Recognition of YjaB by an antibody Fv

The target was the bacterial putative N-acetyltransferase YjaB: MIRKFETRDTESIVDVWLSASKLAHPFLSDSFLKKETDNVRNLYLPNAETWVADVDGSVVGFIALLGNEVGGLFVDPHFHGRKLGKALVDQAVSLHGLIELEVFKHNKIGRKFYARYGFEKISEGYNDMSEQFVLRLRYSA

The starting design paired heavy and light variable domains: VH: QITLKESGPTLVKPTQTLTLTCTFSGFILSPFGGVESWIRQPPGKALEWLASIVFGRAKIYNPSLKSRLTVTKDTSKNQVVLTMTNMDPVDTATYYCARLESTGLPYWGQGTLVTVSS VL: DIQMTQSPSSLSTSVGDRVTITCRASQDISNKLAWYQQKPGKAPKLLIYDASKLESGVASRFSGSGSGTDFTFTISSLQPEDVATYFCQQYYTLILTFGQGTKLEIK

The site spanned target helices bearing Trp17, Asn39 and Tyr44, strands bearing Leu66, Glu102 and Phe104, and a loop bearing Met129. The heavy CDR loops made most of the contacts. Numbering is sequential along each chain. All structures were modeled, and every statement about binding is a prediction from the modeled interface, not a measurement.

The first mutant carried heavy p.Ile28Pro/p.Leu29Tyr in CDR-H1, where Ile28 had rested against target Met129 and Leu29 had grazed target Asn127. It scored above the start and became the baseline. Pro28 met target Phe32, while Tyr29 lay among target His25, Phe27, Leu28, Phe104, Met129 and Ser130. The aromatic ring probably filled unused space, and proline may have stiffened the loop.

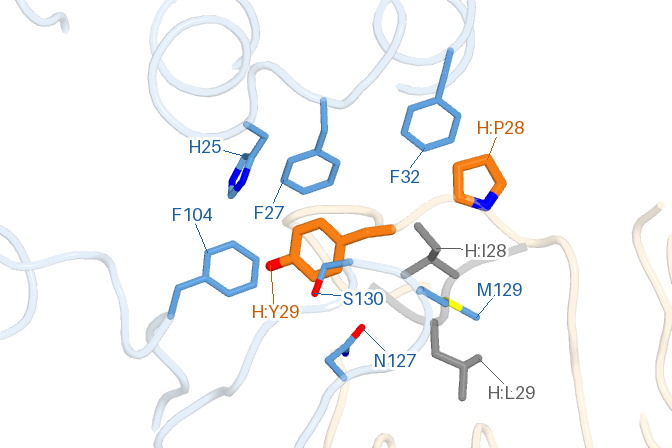
Heavy p.Ile28Pro/p.Leu29Tyr, with old side chains gray, new ones orange, and target residues including His25, Phe32 and Phe104 blue. Throughout, dashed lines are the polar contacts of just the one model drawn; only those that persist from model to model count as bonds in the text.

Heavy p.Arg57Asn/p.Ser102His replaced a CDR-H2 arginine, salt-bridged to target Glu102 but close to target Arg136, and a CDR-H3 serine hydrogen-bonded to target Asn39. The pair was predicted to be beneficial and was kept. Asn57 lay against Arg136, and His102 contacted target Asp38, Asn39 and Asn42. Relief of charge repulsion, broader packing, or both may have helped.

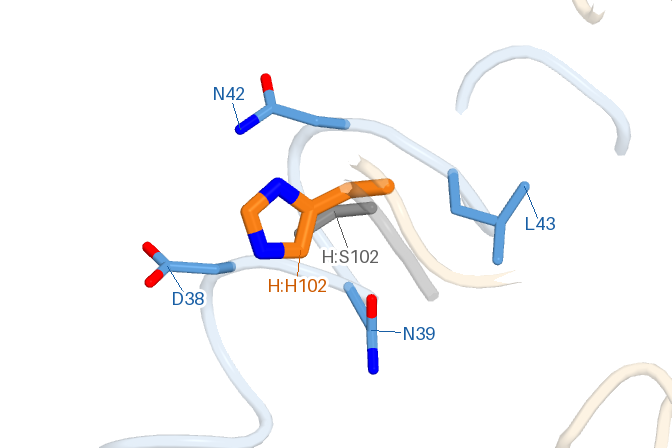
Heavy p.Ser102His beside target Asp38, Asn39 and Asn42.

In heavy p.Asn57Gly/p.Glu101Asp, the asparagine had touched target Arg136 and the CDR-H3 glutamate had hydrogen-bonded to target Asn39. This mutant scored below the baseline. Both shorter residues only brushed the target, suggesting insufficient reach.

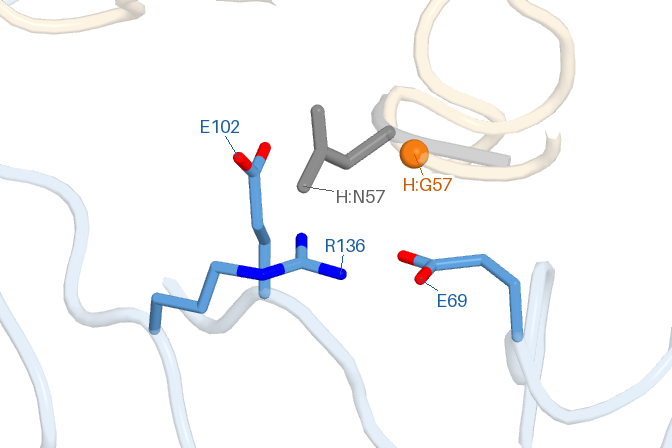
Heavy p.Asn57Gly with target Glu69, Glu102 and Arg136.

Heavy p.Phe32Leu/p.Gly33Val/p.Asn57Gln altered a ring seated among target Trp17, Val40, Tyr44 and Phe62, a glycine whose backbone bonded to Tyr44, and the neighbor of target Arg136. The result was a poorer predicted binder. Leu32 missed Val40 and Phe62, and Val33 lost the backbone bond, losses that apparently outweighed a hydrogen bond from Gln57 to target Glu102.

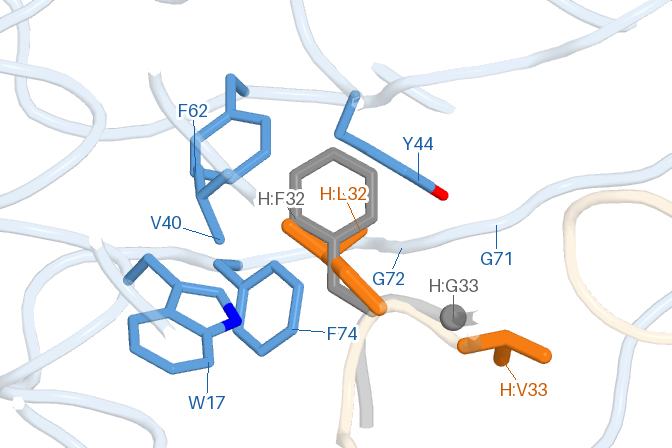
Heavy p.Phe32Leu/p.Gly33Val among target Trp17, Val40, Tyr44 and Phe62.

Heavy p.Gly33Tyr was combined with light p.Leu94Thr in CDR-L3, at residues that had contacted target Tyr44 and Asn47, respectively. The combination scored far below the baseline. Thr94 still met Asn47, but Tyr33 exchanged the Tyr44 bond for packing against target Trp17 and Glu36, and heavy Pro31 left target Trp17 and His25. The added bulk may have displaced the loop.

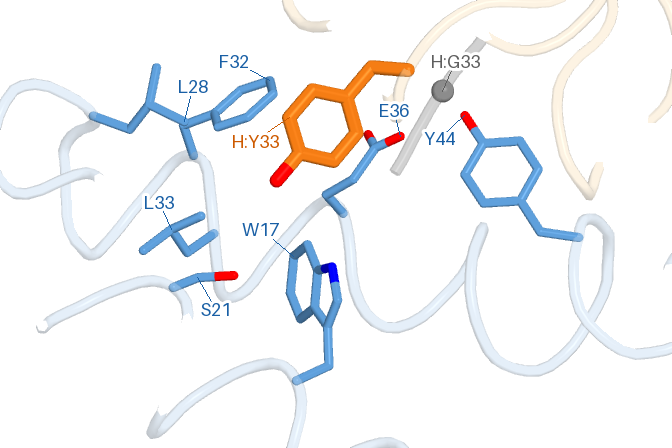
Heavy p.Gly33Tyr near target Trp17, Glu36 and Tyr44.

Heavy p.Asn57Arg/p.His102Ala restored arginine beside target Arg136 and removed the ring touching target Asp38, Asn39 and Asn42. These replacements were predicted to be deleterious. Arg57 formed a salt bridge with target Glu69 but again faced a like charge, while Ala102 lost Asn42. Either could have been responsible.

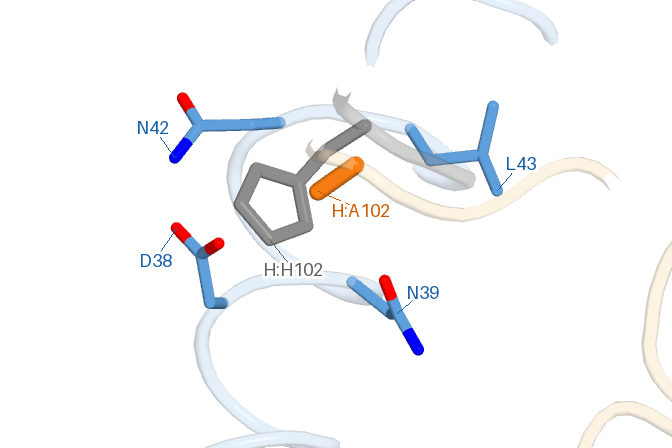
Heavy p.His102Ala beside target Asp38, Asn39 and Asn42.

In heavy p.Val35Ile/p.Gly56Ala/p.Glu101Asp, the CDR-H1 valine had scarcely reached target Leu43, the CDR-H2 glycine had lacked a steady partner, and the glutamate had bonded to target Asn39. This was a better predicted binder, and all three replacements entered the baseline. Ile35 packed against target Leu43 and Tyr44, Ala56 met target Glu102, and heavy Asn57 gained a backbone hydrogen bond to target Glu69. Since Asp101 again lost its bond, the small nonpolar additions were the likelier contributors.

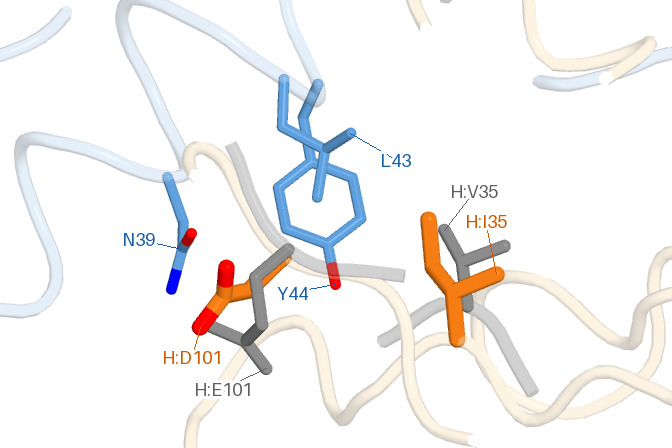
Heavy p.Val35Ile/p.Glu101Asp with target Asn39, Leu43 and Tyr44.

Heavy p.Pro31Gly/p.Asn57Met removed a CDR-H1 proline nestled against target Trp17, His25 and Leu28, and the asparagine bonded to target Glu69. It was predicted to be strongly deleterious. Gly31 made only glancing contacts, and Met57 touched Glu69 without the bond. Losing the proline plausibly cost both packing and rigidity.

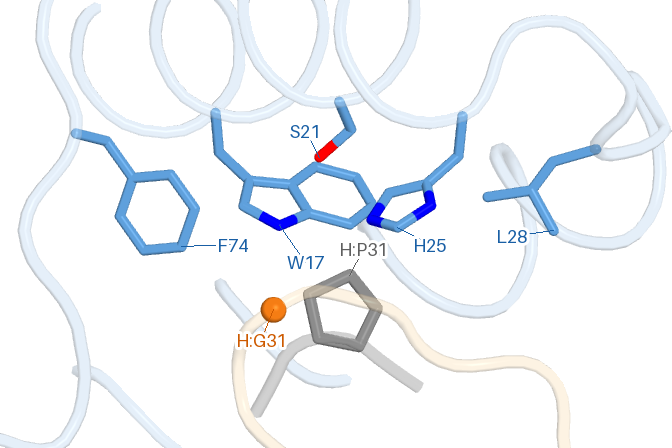
Heavy p.Pro31Gly near target Trp17, His25 and Leu28.

Heavy p.Tyr29Ile/p.Gly34Ser/p.Ile60Val changed the tyrosine contacting target His25, Phe104, Met129 and Ser130, a glycine skimming target Tyr44, and a CDR-H2 isoleucine against target Leu66. The mutant scored below the baseline. Ser34 gained a backbone bond to Tyr44, but Ile29 kept only Phe104 and Ser130, and Val60 hardly reached Leu66. Reduced packing was the likely cost.

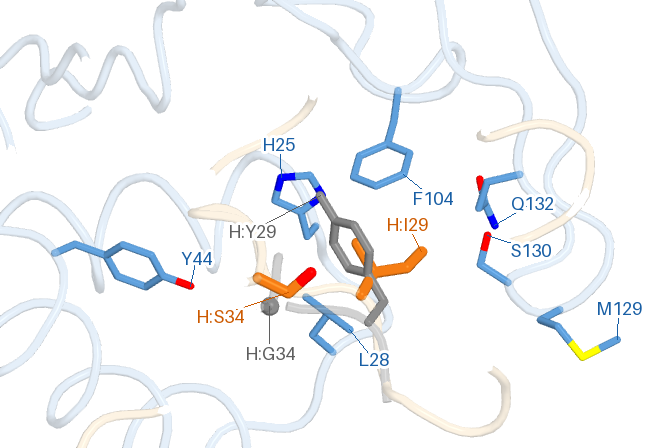
Heavy p.Tyr29Ile/p.Gly34Ser with target His25, Tyr44, Phe104 and Met129.

In heavy p.Pro28Ile/p.Gly33Lys/p.Val54Phe, the outgoing residues had contacted target Phe32, Tyr44 and Leu66, respectively. A much poorer predicted binder resulted. Ile28 kept its partner and Phe54 reached target Tyr44 and Asn47, but Lys33 lacked the backbone bond and heavy Phe55 parted from Tyr44. The larger residues may have crowded that tyrosine.

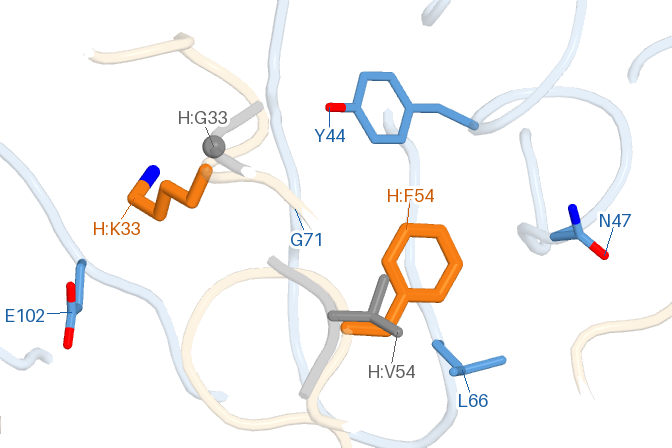
Heavy p.Gly33Lys/p.Val54Phe with target Tyr44, Asn47, Leu66 and Glu102.

Heavy p.Pro31Met/p.His102Ser replaced the proline against target Trp17, His25 and Leu28 and the histidine against target Asp38 and Asn39. It scored far below the baseline. Yet Met31, though losing Leu28, added target Phe32 and Phe74, and Ser102 hydrogen-bonded to Asp38 and Asn39. These contacts did not explain the outcome, although losses at heavy Pro28, Tyr29 and Ser30 suggested a disturbed loop.

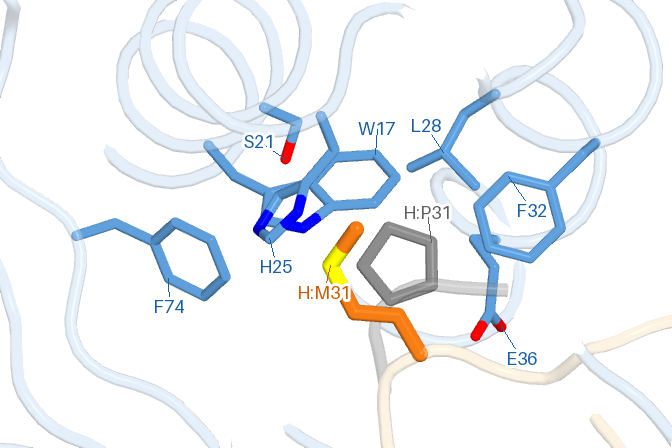
Heavy p.Pro31Met among target Trp17, His25, Phe32 and Phe74.

Heavy p.Phe32Ile/p.Asn57Trp exchanged the ring in the pocket around target Phe62 and the asparagine bonded to target Glu69. The predicted effect was strongly deleterious. Ile32 retained target Trp17, Val40 and Tyr44 but lost Phe62, Ala64, Gly71 and Phe74, while Trp57 touched Glu69 without bonding. An underfilled pocket probably contributed.

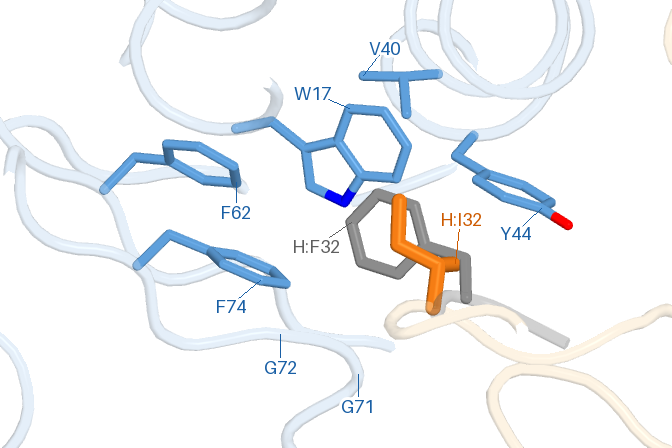
Heavy p.Phe32Ile among target Trp17, Tyr44, Phe62 and Phe74.

Heavy p.Gly33Leu came with light p.Lys32Thr in CDR-L1. The glycine had bonded to target Tyr44, and the lysine had grazed target Asn42. This mutant was a poorer predicted binder. Light Thr32 had no steady contact, heavy Leu33 packed against Tyr44 without the bond, and heavy Pro31 again left target Trp17 and His25, suggesting little room for a side chain at heavy position 33.

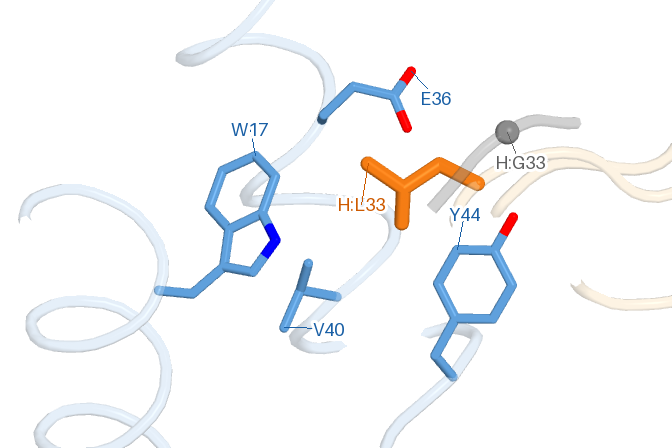
Heavy p.Gly33Leu near target Trp17, Glu36 and Tyr44.

Heavy p.Tyr29Arg/p.Asn57Arg put positive charges where tyrosine had spanned target His25, Phe104, Met129 and Ser130 and asparagine had met target Glu69 and Arg136. It scored below the baseline. Both arginines formed salt bridges with target Glu102, which apparently did not repay the lost aromatic packing and renewed repulsion from Arg136.

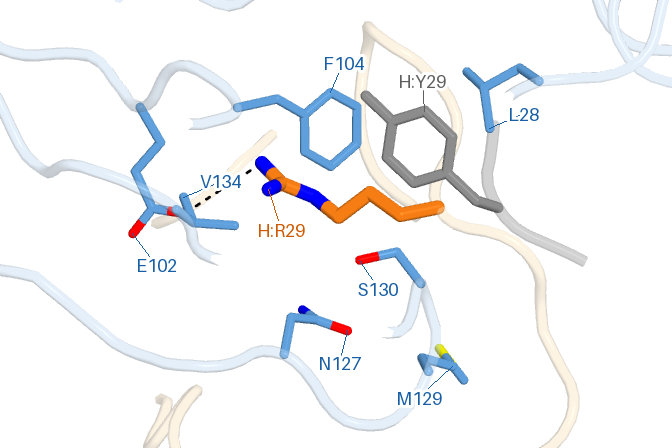
Heavy p.Tyr29Arg with target Glu102, Phe104 and Met129.

Heavy p.Phe32Thr/p.Asn57Gly shrank the residues occupying the target's aromatic pocket and touching its Arg136. The pair was predicted to be deleterious. Thr32 merely skimmed target Trp17, Tyr44 and Gly71, while Gly57 kept the backbone bond to target Glu69, pointing to lost side-chain packing as the probable cause.

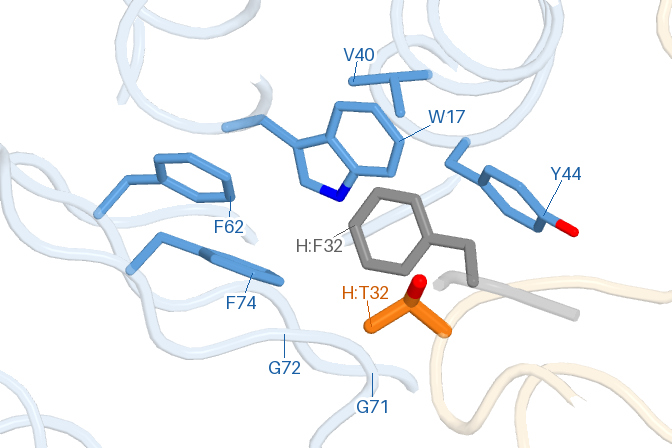
Heavy p.Phe32Thr among target Trp17, Tyr44 and Gly71.

Heavy p.Tyr29Met/p.Ala58Val was joined by light p.Leu94Ile. The tyrosine had lain between target His25 and Met129, the alanine against target Leu66 and Glu69, and the leucine against target Asn47. The mutant scored far below the baseline. Met29 lost His25 and Met129. Val58 and Ile94 kept their partners, but heavy Asn57 lost its Glu69 bond and heavy Ile60 left Leu66, so crowding in CDR-H2 may have compounded the missing ring.

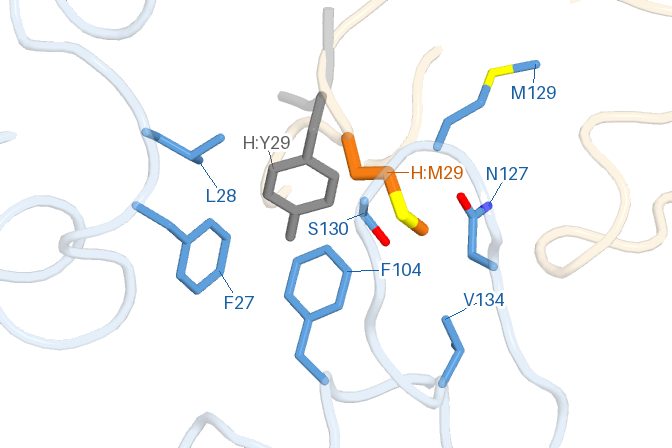
Heavy p.Tyr29Met with target Phe104, Asn127, Met129 and Ser130.

The best design was therefore the seventh mutant, which had accumulated heavy p.Ile28Pro/p.Leu29Tyr/p.Val35Ile/p.Gly56Ala/p.Arg57Asn/p.Glu101Asp/p.Ser102His with an unchanged light chain. It was a far better predicted binder than the start, and its interface was modeled with confidence.

Its sequence was: VH: QITLKESGPTLVKPTQTLTLTCTFSGFPYSPFGGIESWIRQPPGKALEWLASIVFANAKIYNPSLKSRLTVTKDTSKNQVVLTMTNMDPVDTATYYCARLDHTGLPYWGQGTLVTVSS VL: DIQMTQSPSSLSTSVGDRVTITCRASQDISNKLAWYQQKPGKAPKLLIYDASKLESGVASRFSGSGSGTDFTFTISSLQPEDVATYFCQQYYTLILTFGQGTKLEIK

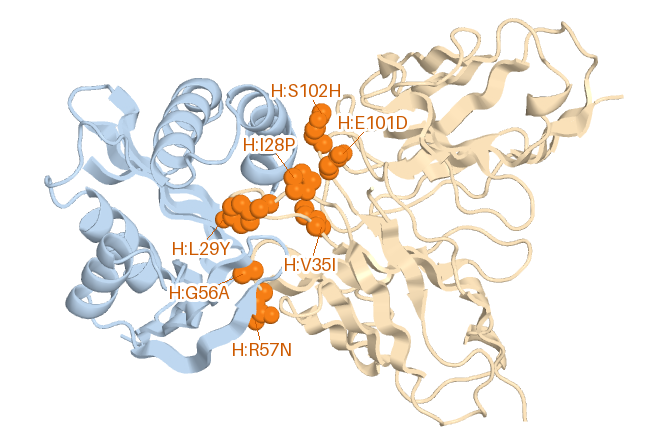
The final complex, with the target pale blue, the binder pale orange, and side chains differing from the start as orange spheres.

Because replacements always came in groups, individual preferences remained inferences. The predictions favored an interface centered on heavy CDR-H1: an aromatic Tyr29 between target His25 and Met129, a compact Pro31 against target Trp17, a pocket-filling Phe32, and Gly33 with its backbone bonded to target Tyr44. Around this core they favored heavy Pro28, modest nonpolar side chains at heavy positions 35, 54, 56, 58 and 60, neutral heavy Asn57 beside target Arg136, and heavy His102 against target Asp38 and Asn39. They disfavored removing the rings at heavy positions 29, 31 and 32, adding a side chain at 33, and placing positive charge or bulk at 57, even when new salt bridges or hydrogen bonds formed.